# Interface replacements in a minibinder against a NIF family HAD-type phosphatase

Target sequence: MKKIILICLDIEGTLISNAVSQIPRPHLYHFLTEVNKLADLVLYTSVSPTRTRKIQNLFVDEGVVPDWFGKLDALHPIGTTKPKAVAASYAPTASRIFLVDDQEACIEEIEQDWWVAVHEYLPPYNTDDKELLRVLGELQMRCMTCSQLSNPS

Starting 90-residue minibinder: GTIAPEVQEEGFRRIYALFHDFLPEIILRDYAKRFVHWIEEGDDEMVEALFNEFMELMGSQMKKKGRADLYPDRRREFREVVRELAEAVQ

Here is the predicted structure of the unmutated complex.
């Protein structure tokens, strides 16, 4: 059954260092496992389609993400922003859509409410980074609120 | 790609020997994995991009620790390490 919530996930600076070094952010496996319980997932990344598939396959092969991560669809923006309409077209049955992303510049000015901000994963790539745990908590809270509004019982 | 475990571990040992004072072992191991990966794929552009990113980070870390003096020698030595790993993969 399709969930009523879609969570769009950026890759660079959010889940990993960048498309060159491809260092997984601390708690990545746990984060993906738990957000998959909340929503349908899709990648929404400016990384090319070819490079995105290679990253997905590499991370599955290394066991740093669940196997289903390699099968996630990916949305690729044409311009400098990530329009919400693209995500809505991908999941027309979703009642709520969120974008997890470290870059405010990719958020269209009138669409700030769907953005779940992430602090960029920056050099020297601190192994004590807990940002994905904070973001998970925020997503759990937002999804609980969404569920209460949709089903007030 | 299939990466021989002994080549990957040797890559890590070489990187660790040069840079263990400047980044945590686990991050150095991640970089070693990526260098061997791009070398095995034959993606020279990605190897060069990774080299430049890594050395920019090492330059910053050496400067923070008052060891900017090491940068030219470490850069030259690491360029040689990358070249030797590329030969070992062939």

The target is a NIF family HAD-type phosphatase from Gammaproteobacteria, or possibly one domain of it. The site comprises a loop from Asn18 to Pro24, a helix bearing Arg51, Leu58 and Glu62, and a second loop from Pro123 to Thr127. The binder meets it mainly through helices 2 and 3. All structures are modeled, and all binding outcomes are predictions drawn from those models, not measurements.

Each mutant is made from the current lead, initially the starting design, and its replacements are carried forward only if predicted binding improves.

## Helix 2 and the center of the site

R34N replaces an arginine that hydrogen-bonds to the backbone of target Ser21 and Gln22, lies against Leu58 and forms a salt bridge with Glu62. Set against the current lead, the mutant is predicted to bind far more weakly. Asn34 still hydrogen-bonds to the target loop but reaches neither Leu58 nor Glu62, and binder Met46 loses target Arg51. Arginine's length and charge probably let it engage loop and helix together.

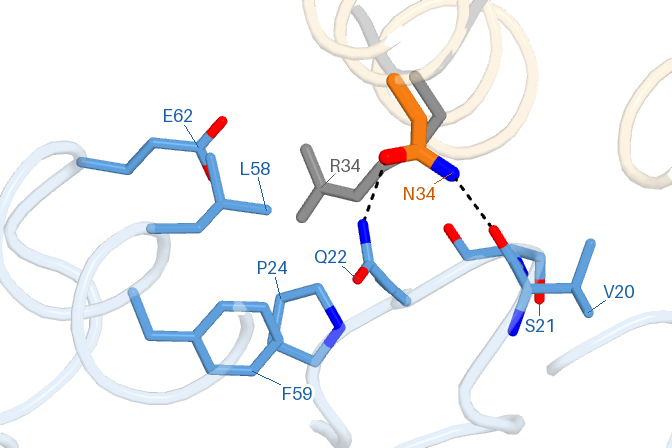
R34N, with the old side chain in gray, the new one in orange and target residues, including Ser21, Gln22, Leu58 and Glu62, in blue. Only one of the repeated predictions is pictured each time, with dashes for its possible hydrogen bonds; only those that persist from model to model count as bonds in the text.

In I27D/M46Q, the original isoleucine touches target Ile23 and Thr127, and the methionine touches target Val20 and Arg51. The binder ends up with far worse predicted binding. It adopts a different pose, with Asp27 hydrogen-bonded to target Asn18 and Gln46 lacking a stable partner. Loss of nonpolar packing is a likely cause, although the two effects cannot be separated.

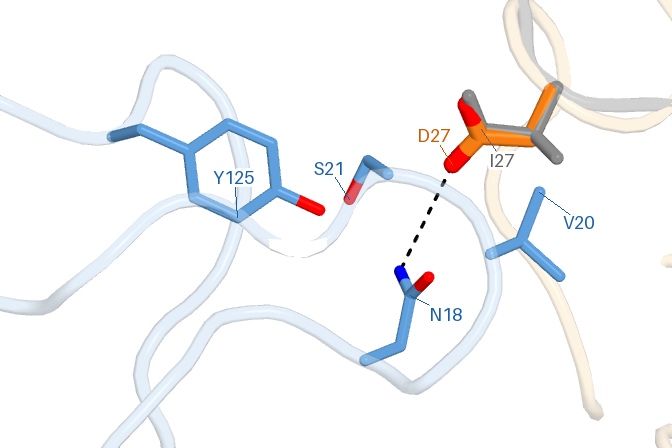
I27D near target Asn18, Val20, Ser21 and Tyr125, with the old binder superposed on the new pose.

D30E lengthens an acidic side chain that rests on target Ile23. The prediction is essentially no change in binding. Glu30 keeps that contact and lies near the like-charged target Glu62, so the extra methylene appears to offer little.

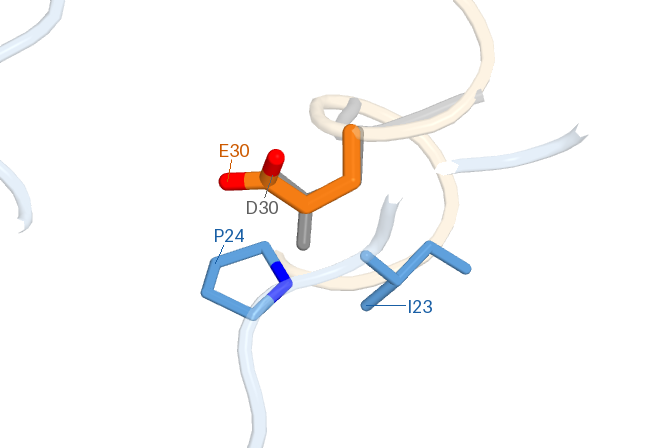
D30E beside target Ile23 and Pro24.

## Helices 2 and 3 along the target loops

E53S replaces a glutamate that hydrogen-bonds to target Asn18 and Ser21. Compared with the current lead, its predicted binding is inferior. Ser53 makes no lasting contact, presumably because it is too short to reach these partners, and binder Asp30 loses target Ile23.

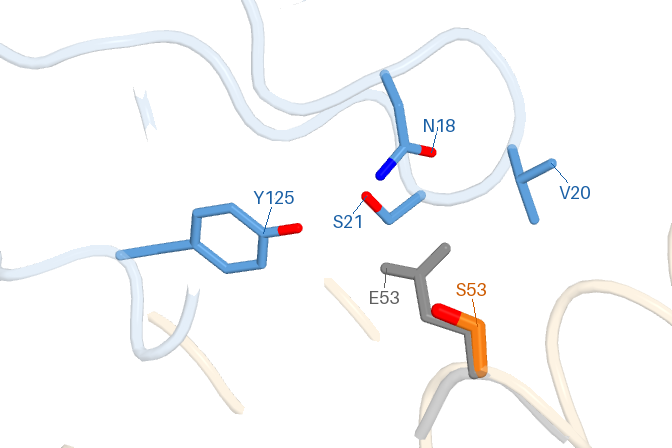
E53S with target Asn18, Val20, Ser21 and Tyr125.

L50Q/E53T changes the same glutamate along with a leucine that covers target Val20 and Ser21. With this pair, the binder is expected to bind much worse. The pose shifts, Gln50 has no steady partner, and Thr53 only grazes target Ser46. Binder Ile26, Ile27 and Arg34 each lose a contact too, suggesting that helix 3 helps hold helix 2 in place.

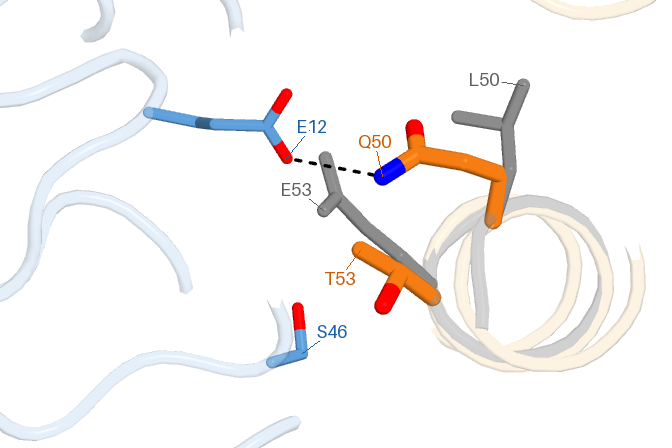
L50Q/E53T with target Glu12 and Ser46, the old binder superposed on the new pose.

Y31G removes a ring that sits against target Ser21 and Ile23. The predicted effect is a large reduction in binding. The mutant cannot be placed reliably on the target, so its contacts are unknown. Glycine probably leaves a gap at the interface and may also destabilize helix 2.

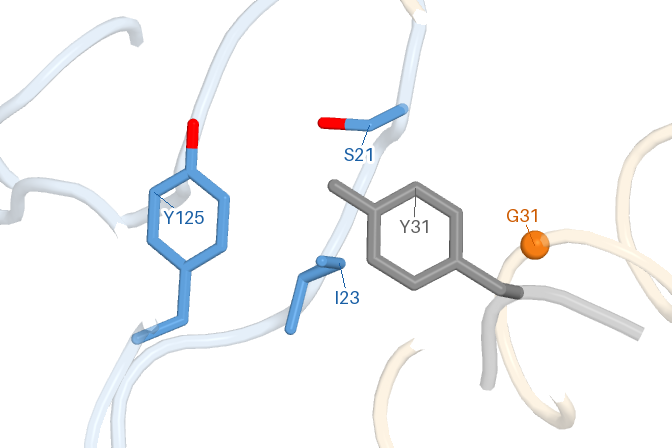
Y31G with target Ser21, Ile23 and Tyr125.

L57F exchanges a leucine lying on target Pro123 and Pro124 for an aromatic residue. Relative to the current lead, computed binding is far poorer. Phe57 retains only Pro123, and binder Ile27 loses both its partners, although binder Asp43 gains a salt bridge with target Lys54. The larger ring may fit the prolines poorly and disturb packing nearby.

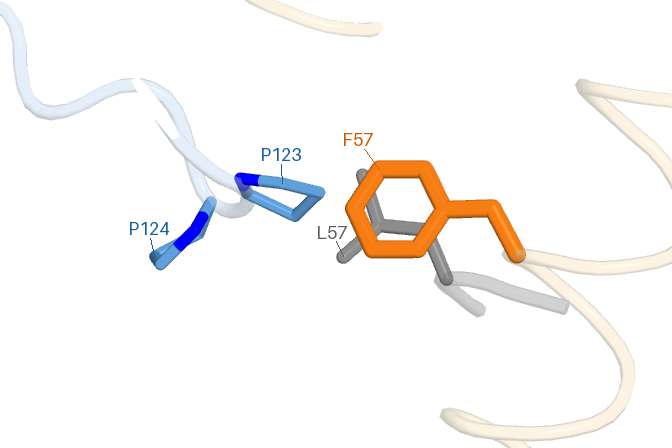
L57F beside target Pro123 and Pro124.

W38Y replaces a tryptophan that hydrogen-bonds to the backbone of target Val20. Here the binder ends up with better predicted binding, and the mutant becomes the current lead. Tyr38 preserves the backbone bond and adds a hydrogen bond to target Gln22. Its hydroxyl can both donate and accept, whereas the indole nitrogen only donates, which plausibly explains the gain.

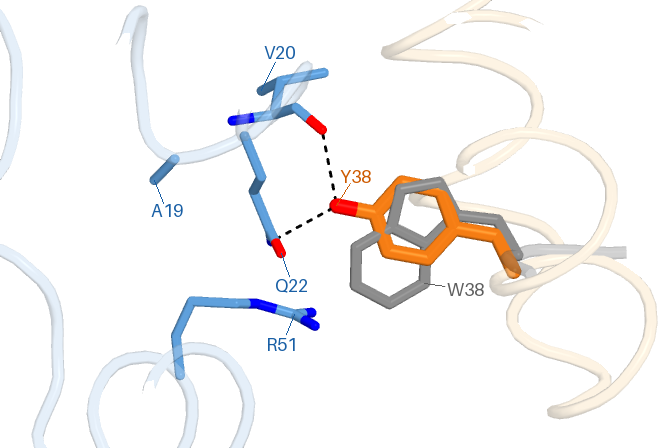
W38Y with target Ala19, Val20, Gln22 and Arg51.

R34M/L50F, made with Tyr38 in place, alters the arginine spanning the target's loop and helix and the leucine on target Val20 and Ser21. The prediction is sharply reduced binding. No dependable pose emerges. Methionine cannot supply arginine's polar bonds and phenylalanine may crowd the loop, but neither replacement is tested alone.

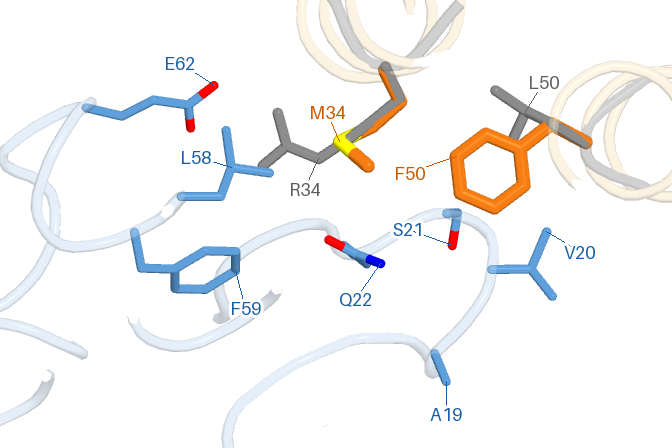
R34M/L50F superposed on the earlier pose, with target residues including Val20, Ser21, Gln22 and Glu62.

## The N-terminal half of helix 2

I26V/K33R changes Ile26, which has no stable target contact in the current lead, and Lys33, which only brushes target Glu62. Set against that lead, the mutant is indistinguishable in predicted binding. Val26 touches target Thr127 and Arg33 remains barely in reach of Glu62, suggesting that both positions are peripheral.

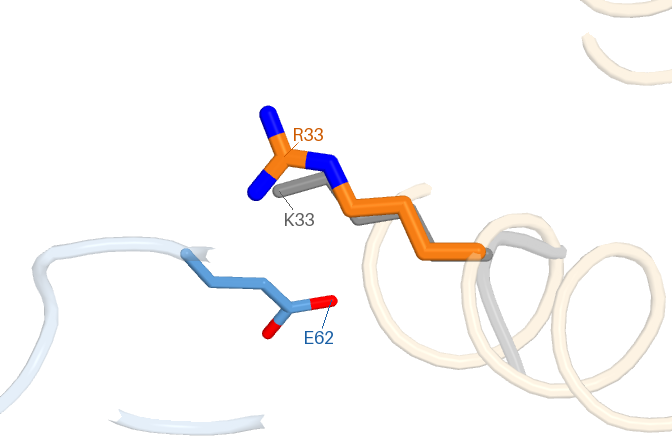
K33R beside target Glu62.

D30E/K33R combines replacements of the aspartate on target Ile23 and the lysine near target Glu62. The binder is expected to bind about as well as before. Glu30 touches target Ile23 and Pro24, and Arg33 now forms a salt bridge with Glu62. These added contacts bring no evident benefit, perhaps because an exposed charge pair barely repays the cost of shedding water.

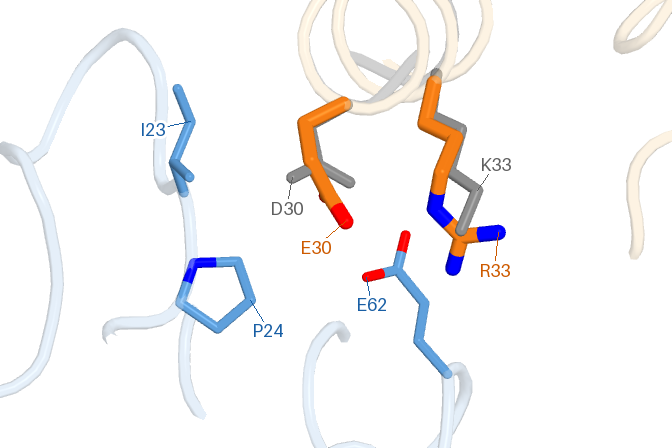
D30E/K33R with target Ile23, Pro24 and Glu62.

## Helices 1 and 4

E10R reverses the charge of a helix 1 residue with no regular target partner. Predicted binding is essentially unaffected. Arg10 also makes no steady contact and is probably too distant for its charge to matter.

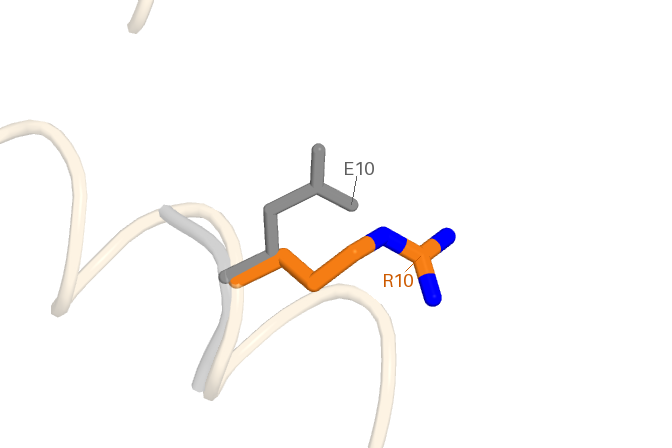
E10R, with no target residue close enough to draw.

D73E lengthens a helix 4 aspartate that does not engage the target. In computed binding, the mutant is comparable to the current lead. Glu73 likewise stays clear of the site, consistent with a neutral change.

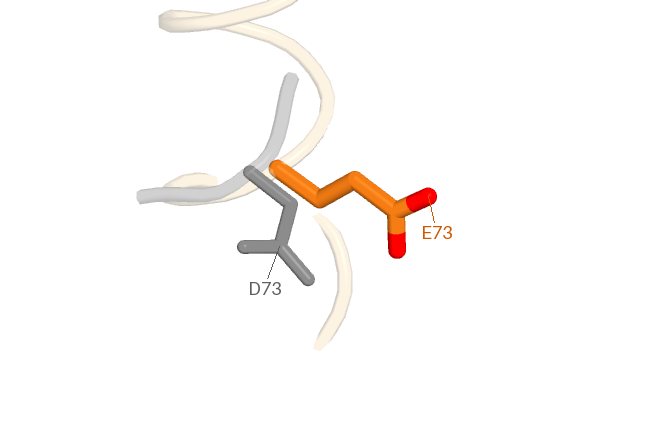
D73E, with no target residue within drawing range.

## Binder residues facing target Pro124, Thr127 and Asn18

L23F/I27Y places rings where binder Leu23 meets target Pro124 and binder Ile27 meets target Ile23 and Thr127. The binder ends up far worse in predicted binding. Its placement on the target is uncertain, so no contacts explain the result, though one or both rings may be too bulky.

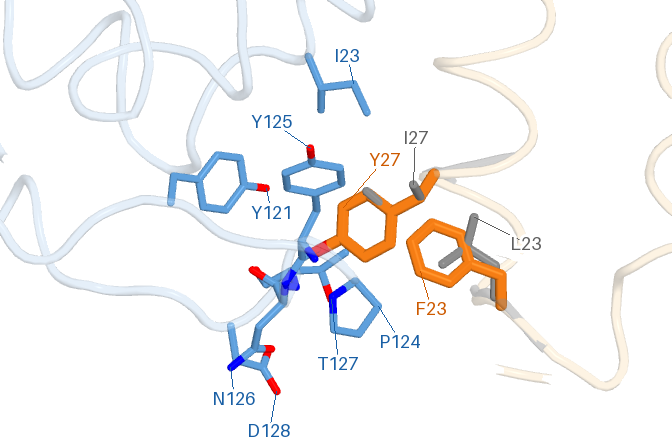
L23F/I27Y superposed on the earlier pose, with target residues including Ile23, Pro124, Tyr125 and Thr127.

I27A/E53K shortens that isoleucine and reverses the charge of the glutamate bonded to target Asn18 and Ser21. The prediction is a large loss of binding. Ala27 has no stable contact, Lys53 rests on target Asn18 and Val20 without the former hydrogen bonds, and binder Asp30 loses target Ile23. Lost packing and lost polar bonds may both contribute.

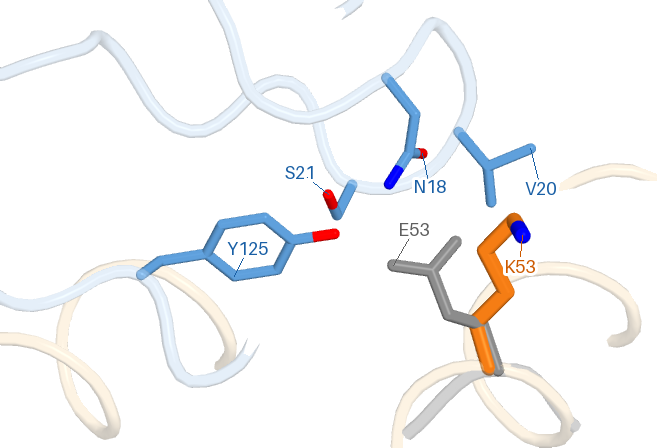
E53K with target Asn18, Val20, Ser21 and Tyr125.

## Helices 1 and 2

Y16E makes an acidic residue of a helix 1 tyrosine that lacks a steady target contact. Against the current lead, predicted binding is about the same. Glu16 finds no partner either, probably because the position lies away from the site.

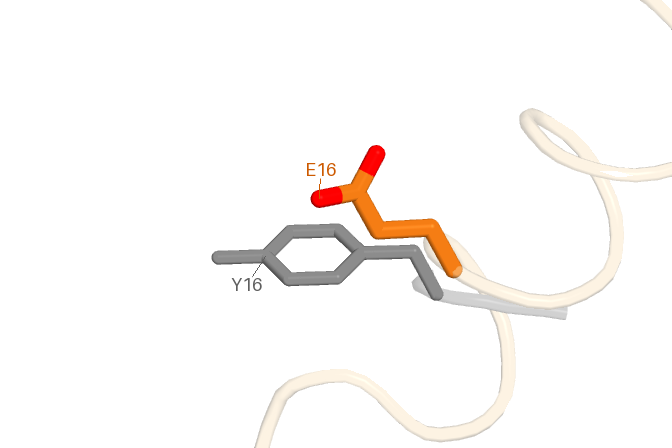
Y16E, with no target residue near enough to show.

D30Y/A32F replaces the aspartate on target Ile23 and an alanine with no stable target contact. With these replacements, the binder is predicted to bind better, and both are carried forward. Tyr30 lies against target Ile23 and Pro24, while Phe32 has no steady partner. Glu30 reaches the same pair in D30E/K33R without benefit, so a ring may suit this nonpolar patch better than a carboxylate. Neither replacement is isolated, however, and Phe32 could act indirectly.

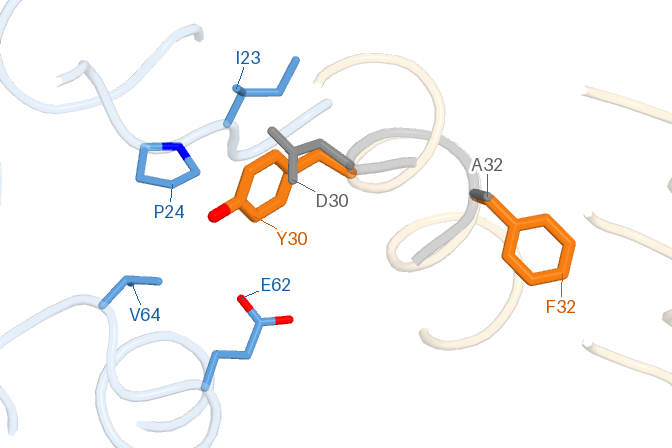
D30Y/A32F with target Ile23, Pro24, Glu62 and Val64.

## The complete interface

The best design overall is D30Y/A32F/W38Y. Its interface is modeled with confidence, and its predicted binding is far better than that of the starting design.

Final sequence: GTIAPEVQEEGFRRIYALFHDFLPEIILRYYFKRFVHYIEEGDDEMVEALFNEFMELMGSQMKKKGRADLYPDRRREFREVVRELAEAVQ

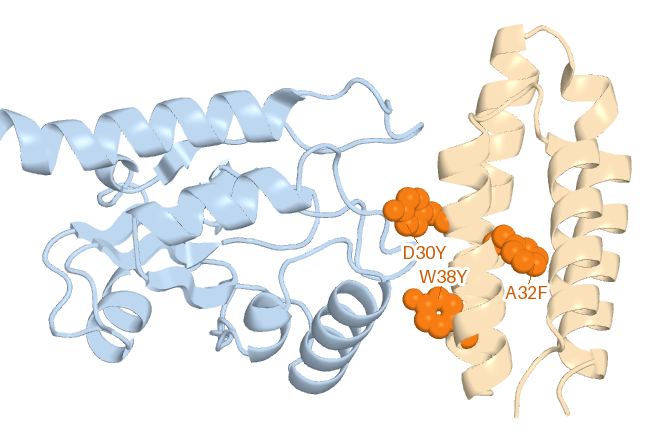
The final complex, with the target in pale blue, the binder in pale orange and the D30Y/A32F/W38Y side chains as orange spheres.

The predictions favor a binder that grips the target's Asn18 to Pro24 loop with hydrogen bonds flanked by nonpolar packing. The preferred polar residues are a long, positive Arg34 that also reaches target Glu62, a Glu53 that reaches target Asn18 and Ser21, and a Tyr38 that bonds to target Val20 and Gln22.

For packing, they favor a ring at binder position 31 and leucine over phenylalanine at 57. Evidence from paired replacements alone also supports keeping binder Leu23, Ile27, Met46 and Leu50, and adding Tyr30 together with Phe32. The predictions disfavor shortening binder Arg34 or Glu53, stripping away nonpolar contacts, and placing bulkier rings against the target's Pro123 to Thr127 loop. The replacements tried at binder positions 10, 16, 26, 33 and 73 make little predicted difference.